# Mutating a nanobody against a turtle immunoglobulin V-set protein

The target was an immunoglobulin V-set domain-containing protein from Testudines, possibly a single domain of it. Its site centered on a β-sheet face, bordered by loops and a helical segment.

Target sequence: LWRYLRVVTIVLTPPSPVVGGGISLAPQPPPENFLSCSWYRSATVTDPNSLILSYFQYPNPVQTPGPAHTGRETLGPGCALNMAGLMLSDTGNYTVLIPTATNPVRSITVALRVSGKCQPQDPR

Starting nanobody (VHH) sequence: EVQLVESGGGLVQPGRSLTLSCAASGFTDSIANSGWYRQAPGKQRELVAAIGSTSTYYADSVKGRFTISRDNAKNSIYLQMNSLRPEDTALYYCAAVTRPLYLHYWGQGTQVTVSS

Predicted starting complex, target first:
């Protein structure tokens, strides 16, 4: 019954990432039975240069970097975007395309805010 | 307008064959991958078959009985369904993914009913 009420969202782990750290942007629930998923460094999917990674699960598994791929990104289980070595410039909107058989969501956008790792307490 | 339109569904007896067709129109981007999904009453939609540039995939439940193919000249995707079983009864959907934005498109579905 309540399984029909689930909405796909993007969960950030950790929820408040800092410079130099890593993050996972994970669709929840994890998608099943999808042809492809793709992540964009944009609030929209209108610019092919914003593509970070594309993944085709079928017919054969293939992961392809896009023009916005920096070498710090990978796809994890459930089409999760993992980013390492975060910088302040990673702050912005990220969109995933993962249409699923049970939820025909064309895209989901999440905002990422990367904070400074630490601030000087006393600048001596 | 981008459209995928399925046809070829119907009522058939077990053991018989059907060919589903999916006509793609309005696409300005190239189709990277396409597939057929099905949804039986009360069940989740499942991927039945997929086709890329050089390879195909089939769900275990249909291997050896179903064949996916694509005709790029007609911009059409086909599903040949042989040795149909009552368990194949479902609404069948065509899907396509385009480059370079990897947008996913669905058809409206065509009903296949396998019963005596």
């Amino acid at each position: 019954l309540w399984r029909y009420l689930r909405v796909v969202t993007i969960v950030l782990t950790p929820p408040s990432p800092v410079v130099g750290g890593g993050i996972s942007l994970a669709p929840q629930p994890p998608p099943e039975n999808f042809l492809s998923c793709s992540w964009y460094r944009s609030a929209t999917v209108t610019d092919p240069n914003s593509l970070i990674l594309s993944y085709f699960q079928y017919p054969n598994p293939v992961q392809t970097p896009g023009p916005a791929h920096t070498g710090r990104e990978t796809l994890g289980p459930g089409c999760a975007l993992n980013m390492a070595g975060l910088m302040l410039s990673d702050t912005g909107n990220y969109t995933v395309l993962i249409p699923t058989a049970t939820n025909p969501v064309r895209s989901i956008t999440v905002a990422l805010r990367v904070s400074g790792k630490c601030q000087p307490q006393d600048p001596r | 307008e981008v459209q995928l339109v399925e046809s070829g569904g119907g009522l058939v007896q077990p053991g018989r064959s059907l060919t589903l067709s999916c006509a793609a129109s309005g696409f300005t981007d190239s189709i990277a991958n396409s597939g057929w999904y099905r949804q039986a009453p009360g069940k989740q939609r499942e991927l039945v078959a997929a086709i890329g540039s050089t390879s195909t995939y089939y769900a275990d439940s249909v291997k050896g009985r179903f064949t996916i193919s694509r005709d790029n000249a007609k911009n059409s995707i086909y599903l040949q369904m042989n040795s149909l079983r009552p368990e194949d009864t479902a609404l069948y959907y065509c899907a396509a993914v385009t480059r370079p934005l990897y947008l996913h498109y669905w058809g409206q579905g065509t009903q296949v009913t396998v019963s005596s």

Numbering ran sequentially along each chain, without an antibody scheme. Every structure and every gain, loss or neutral effect below was computed rather than measured.

At the start, the binder's first complementarity-determining loop, CDR1, met target Phe56 and Tyr58, while CDR2 lay against the target loop from Tyr58 to Asn60. CDR3 reached across the sheet to target Pro48, and framework residues Tyr37 and Leu47 covered target Leu35. Each variant was built on, and compared with, the best design so far, called the template.

## p.Thr54Asp + p.Ser55Gly + p.Leu101Pro + p.Leu103Pro

Relative to the template, these mutations were predicted to make the nanobody a poorer binder. In the template, binder Ser55 hydrogen-bonded to target Asn60, and the backbone of binder Leu101 to target Tyr40, while binder Thr54 and Leu103 made little contact. The variant could not be placed reliably. Losing the serine hydroxyl or constraining CDR3 with prolines may have hurt, but no single cause was isolated.

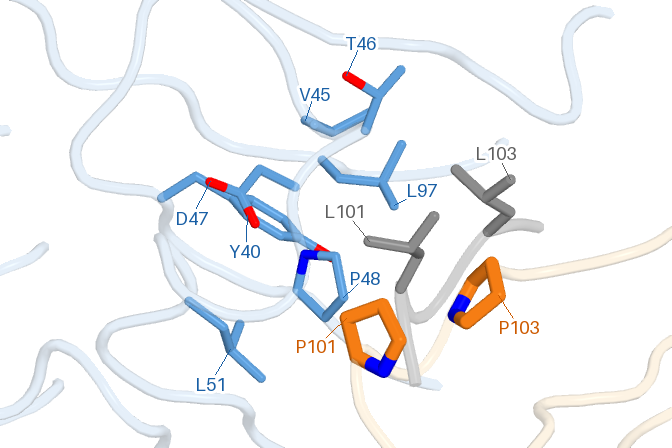
The p.Leu101Pro + p.Leu103Pro sites near target Tyr40, Val45, Pro48 and Leu97, with old side chains gray, new ones orange and target residues blue. These views use one predicted model apiece and draw its polar contacts as dashes; the text counts only contacts that most of the models share.

## p.Asn33Tyr + p.Ile51Val + p.Pro100Trp + p.His104Phe

Of the template and this variant, the better predicted binder was the template, by far. Binder Asn33 had hydrogen-bonded to the backbone of target Tyr58, and binder Ile51 had grazed target Pro59. Binder Pro100 and His104 had rested on target Pro48 and Pro99, respectively. The new aromatic rings may have fitted badly, although no dependable model emerged to show this.

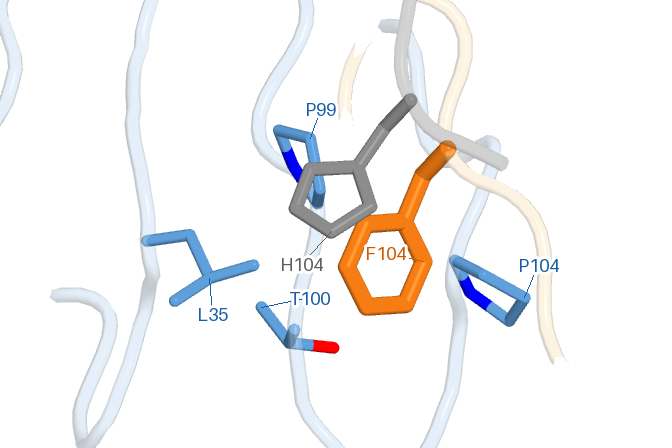
The p.His104Phe site with target Leu35, Pro99 and Pro104.

## p.Leu101Val

When p.Leu101Val was introduced, the computed verdict for binding was essentially no change. The leucine had lain along target Val45 to Pro48, whereas the shorter valine reached only Pro48. The backbone hydrogen bond to target Tyr40 passed from binder residue 101 to binder Tyr102, perhaps cushioning the loss. The template kept its leucine.

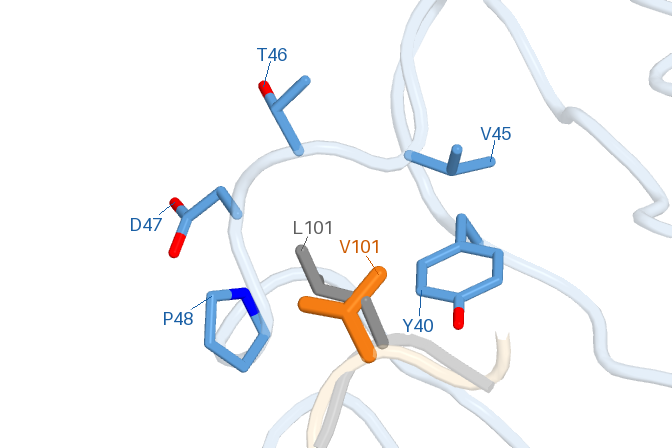
The p.Leu101Val site with target Tyr40 and Val45 to Pro48.

## p.Ser55Val + p.Tyr57Ile + p.Tyr102Trp + p.Tyr105Trp

Relative to the template, this set seemed to disfavor modelled complex formation strongly. Binder Ser55 and Tyr57 had held the target loop around Pro59, binder Tyr102 had covered target Leu51, Ser54 and Phe56, and binder Tyr105 had skimmed target Arg106. The variant's placement was uncertain. Valine's inability to replace the serine hydroxyl near target Asn60 was one possible cost, and tryptophan's bulk against the sheet another.

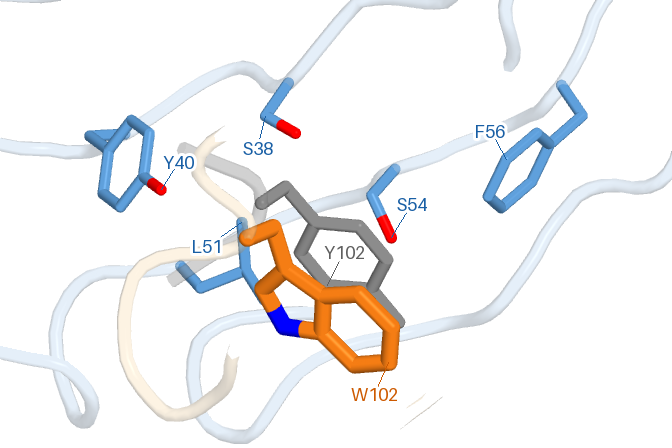
The p.Tyr102Trp site with target Leu51, Ser54 and Phe56.

## p.Ser34Asn + p.Ala50Lys + p.Val97Tyr + p.Leu101Ile

In models of the complex, this variant bound far less favorably than the template. Binder Ala50 had sat against target Tyr58, and binder Val97 against target Leu35 and Phe56. A long, charged lysine and a bulky tyrosine plausibly crowded these hydrophobic contacts. No trustworthy structure resulted, however, and the other two mutations could also have contributed.

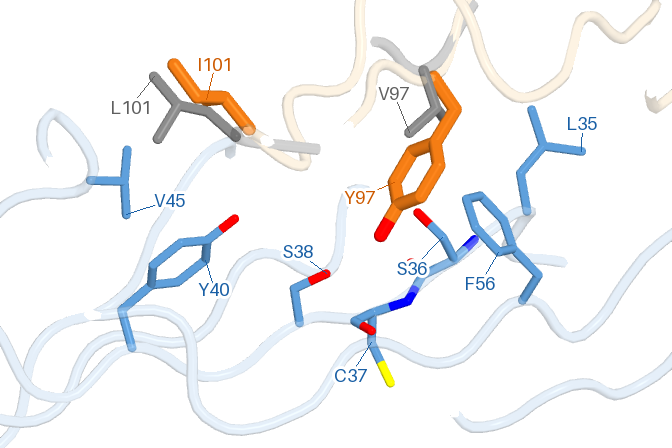
The p.Val97Tyr + p.Leu101Ile sites, laid onto the template's pose, with target Leu35, Tyr40, Val45 and Phe56.

## p.Ser34Met

It seemed that p.Ser34Met left predicted affinity lower. The serine had only brushed target Leu35, so little direct contact was at stake, yet the variant found no well-defined position on the target. The contacts did not explain this result.

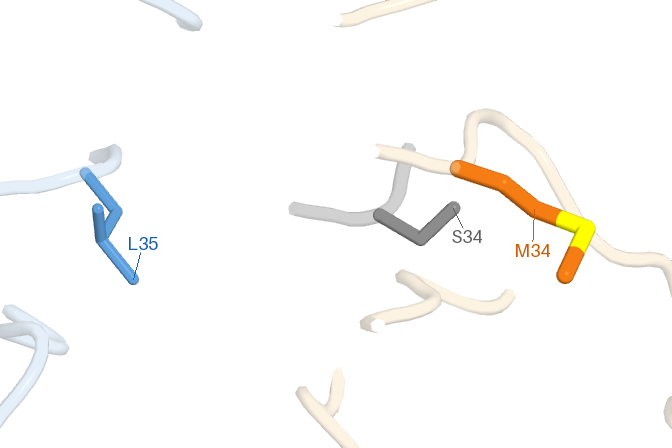
The p.Ser34Met site with target Leu35.

## p.Asn33Asp

Relative to the template, p.Asn33Asp made the nanobody a much poorer predicted binder. The asparagine had touched target Phe56 and hydrogen-bonded to the backbone of target Tyr58. Aspartate kept nearly the same shape but exchanged a hydrogen-bond donor for a negative charge. This suggested that the amide mattered, although no reliable complex was available to confirm it.

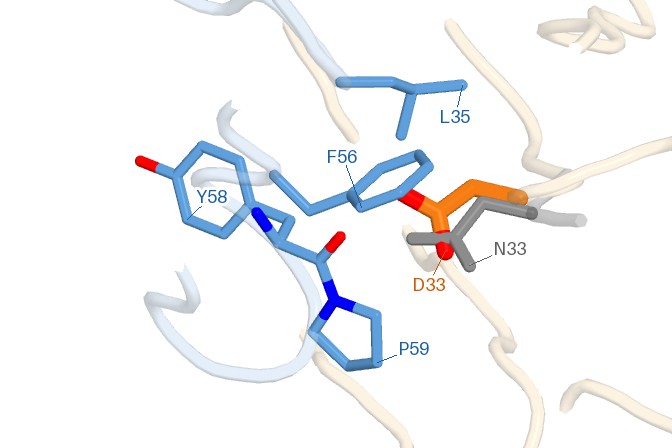
The p.Asn33Asp site, laid onto the template's pose, with target Phe56, Tyr58 and Pro59.

## p.Asp29Phe

Between the template and the p.Asp29Phe variant, the better predicted binder was the variant. Neither side chain at this CDR1 position touched the target steadily. Elsewhere, the backbone of binder Arg45 gained a hydrogen bond to target Asn33, and binder Ala50 reached target Pro59. The benefit was therefore probably indirect, perhaps through the shape of CDR1. This variant became the template.

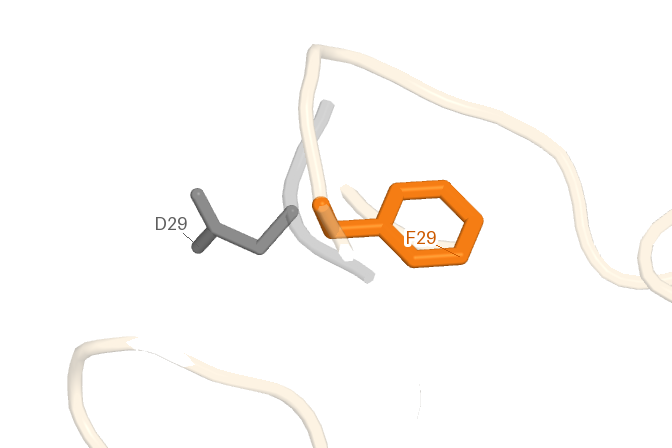
The p.Asp29Phe site, with no target residue near enough to be drawn.

## p.Tyr102Pro

When p.Tyr102Pro was introduced, the computed verdict was severe impairment. Proline kept the tyrosine's contacts with target Leu51 and Ser54 but did not reach target Phe56. Both contacts gained with p.Asp29Phe disappeared, and binder Pro100 left target Pro48. A new contact between binder Trp106 and target Pro99 apparently did not compensate.

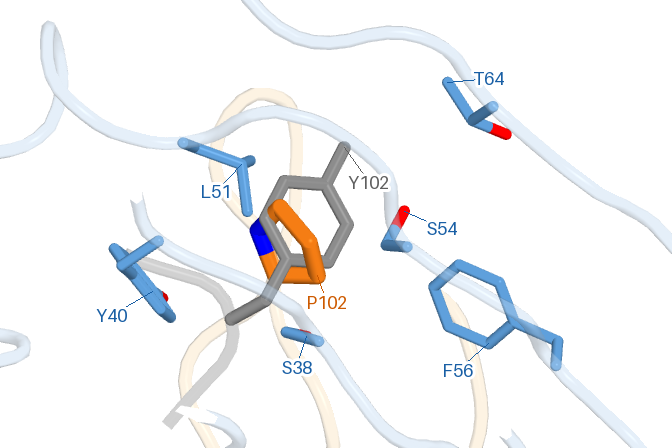
The p.Tyr102Pro site with target Leu51, Ser54 and Phe56.

## p.His104Asp

Compared with the template, p.His104Asp appeared to disfavor complex formation greatly in the predictions. This CDR3 residue traded its contact with target Pro99 for a hydrogen bond to target Ser36, and binder Leu103 settled against target Val45. Again, the contacts gained with p.Asp29Phe were lost. In this setting, a new hydrogen bond seemed worth less than what it displaced.

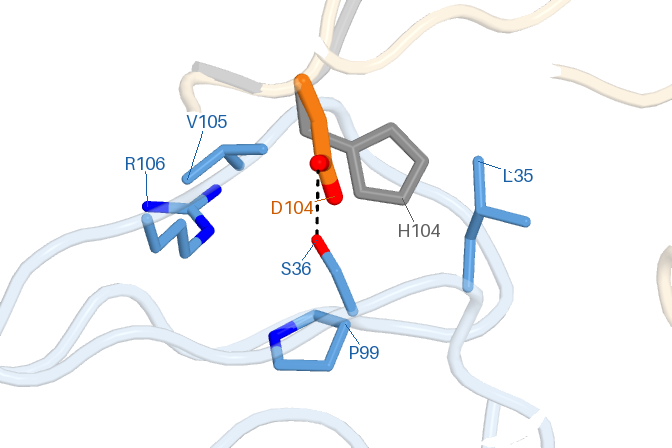
The p.His104Asp site with target Leu35, Ser36 and Pro99.

## p.Tyr57Ala

In the modelled complex, the p.Tyr57Ala variant bound less favorably than the template. The CDR2 tyrosine had leaned on target Tyr58 and Pro59, while alanine retained only Pro59. Losing contact between the two aromatic residues was a likely cost, and the template stayed unchanged.

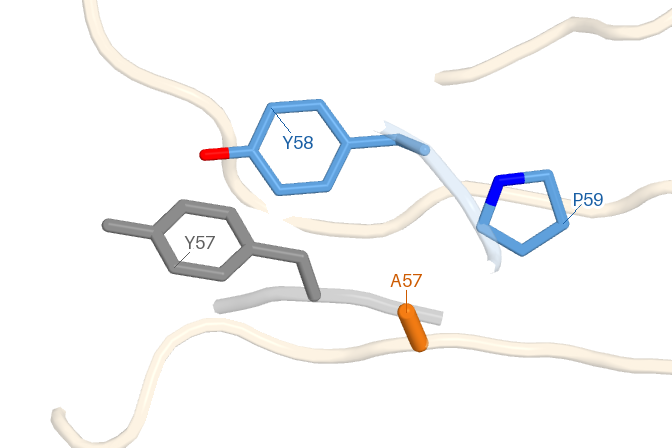
The p.Tyr57Ala site with target Tyr58 and Pro59.

## p.Ser53Asp + p.Tyr57Ala + p.Tyr102Pro + p.His104Asp

Together, these mutations appeared to leave predicted affinity higher, and the variant became the template. The nanobody shifted on the target. Binder Pro102 lay on target Ser36, Ser38, Ser54 and Phe56, giving up the tyrosine's contact with Leu51. Binder Asp104 hydrogen-bonded to target Ser36 while keeping target Pro99 and adding Leu35. Binder Ala57 touched only target Pro59, and binder Asp53, like the serine before it, had no steady partner.

Elsewhere, binder Tyr37 gained target Tyr58, binder Gln44 hydrogen-bonded to target Asn33, and binder Asn33 moved from target Phe56 to Pro59. Binder Arg45 and Ser55 released target Ala101 and Pro59, respectively.

Three of these mutations had each been unfavorable alone on the same template, so single effects were a poor guide to the combination. The shifted pose may have accommodated them jointly, but p.Ser53Asp was never tried alone, and no one mutation could be credited.

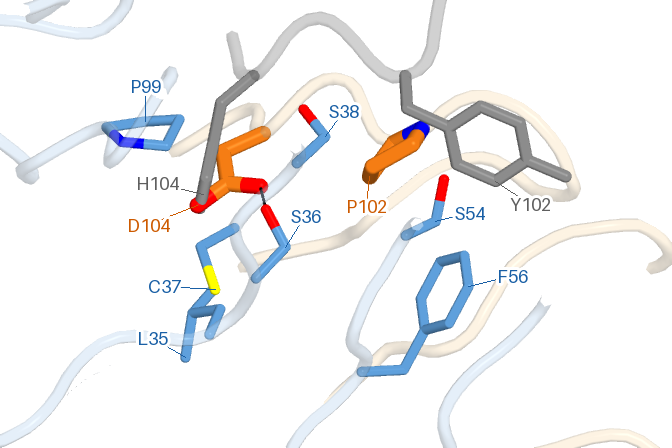
The p.Tyr102Pro + p.His104Asp sites with target Leu35, Ser36, Ser38, Ser54, Phe56 and Pro99.

## p.Asn33Tyr

Relative to the new template, p.Asn33Tyr was predicted to make a poorer binder. The tyrosine kept the contact with target Pro59 and added target Phe56 and Val62, but the hydrogen bond to the backbone of target Tyr58 was gone. Read alongside p.Asn33Asp, this suggested that a well-placed amide was worth more here than broader packing.

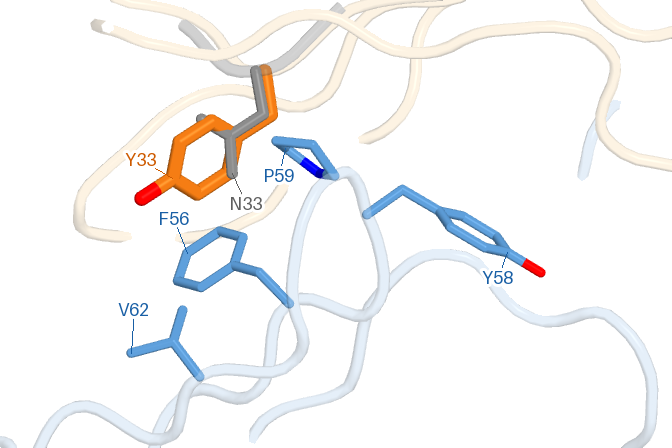
The p.Asn33Tyr site with target Phe56, Tyr58, Pro59 and Val62.

## p.Ser34Met

Of the current template and its p.Ser34Met variant, the one expected to bind better was the variant, which was carried forward. Neither serine nor methionine contacted the target steadily, and binder Asn33 lost its contact with target Pro59, so the interface offered no explanation. Since the same mutation had been unfavorable in the starting design, its effect apparently depended on the intervening mutations.

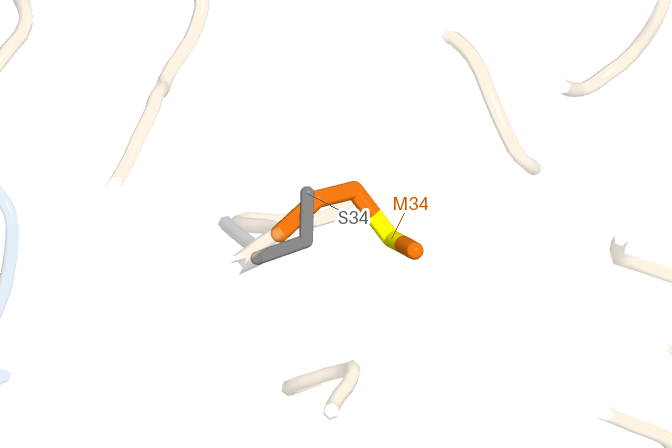
The p.Ser34Met site, with no target residue close enough to appear.

## p.Gly52Tyr + p.Thr56Ile + p.Leu101Ile + p.Pro102Ile

With these mutations introduced, the predicted verdict was a large impairment. Binder Gly52 and Thr56 had just reached target Pro59. Binder Leu101 had covered target Pro48 and Leu51, and binder Pro102 had rested on target Ser38, Ser54 and Phe56. Replacing a glycine and a proline could have reshaped both CDR2 and CDR3, but the variant's geometry was too uncertain to tell.

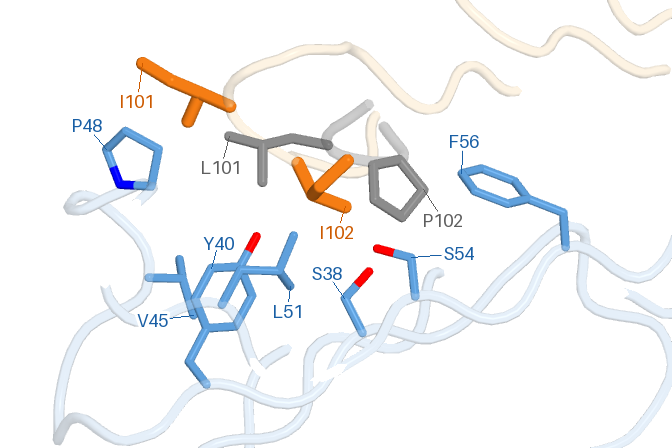
The p.Leu101Ile + p.Pro102Ile sites with target Ser38, Pro48, Leu51, Ser54 and Phe56.

## p.Arg99Phe

Relative to the template, p.Arg99Phe seemed to weigh heavily against computed complex formation. The CDR3 arginine had lain against target Phe56, and its replacement yielded no convincing bound structure. Although phenylalanine might have looked a natural partner for that ring, arginine's reach, flexibility or positive charge may have been needed.

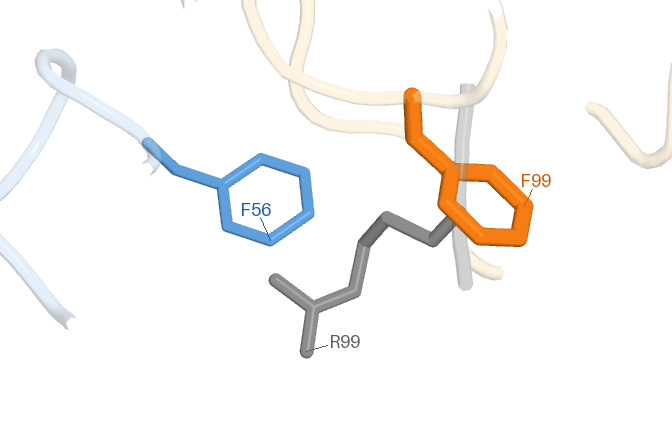
The p.Arg99Phe site, laid onto the template's pose, with target Phe56.

## The resulting design

The best design carried p.Asp29Phe + p.Ser34Met + p.Ser53Asp + p.Tyr57Ala + p.Tyr102Pro + p.His104Asp. It was predicted to bind far better than the starting nanobody, with a confidently modelled interface.

Final sequence: EVQLVESGGGLVQPGRSLTLSCAASGFTFSIANMGWYRQAPGKQRELVAAIGDTSTAYADSVKGRFTISRDNAKNSIYLQMNSLRPEDTALYYCAAVTRPLPLDYWGQGTQVTVSS

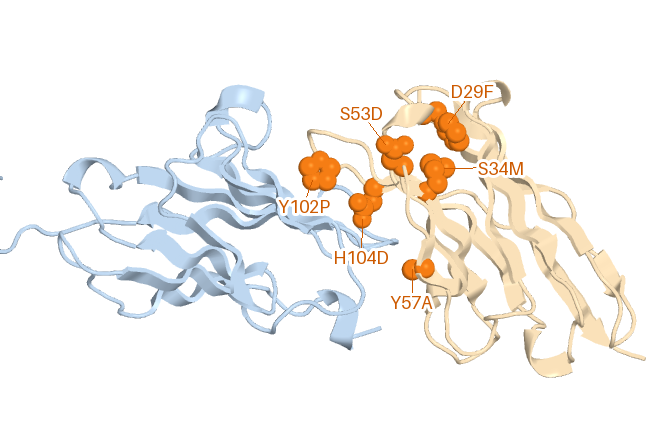
The whole final complex, with the target pale blue, the binder pale orange and the side chains changed from the start as orange spheres.

## What the predictions favored

The predictions favored covering target Leu35, Phe56 and Tyr58 with mostly hydrophobic side chains: binder Tyr37, Leu47, Ala50, Val97 and Trp106, joined by Arg99. Polar residues supplied hydrogen bonds, from binder Asn33, Gln44, Ser55 and Asp104 to the target's Tyr58 backbone, Asn33, Asn60 and Ser36, respectively. Binder position 101 suited an aliphatic side chain near target Pro48, with leucine and valine about equal in the starting design.

Other preferences depended on context. Binder Ala57, Pro102 and Asp104 were favored only as a group with Asp53, and Met34 only in the later template. Binder Phe29 and Met34 helped without any steady target contact.

The clearest things to avoid were replacing the amide of binder Asn33 with an acid or an aromatic ring, exchanging binder Arg99 for phenylalanine, and introducing Ala57, Pro102 or Asp104 alone. Every combination that placed new aromatic side chains at or near the interface was also strongly disfavored in the predictions.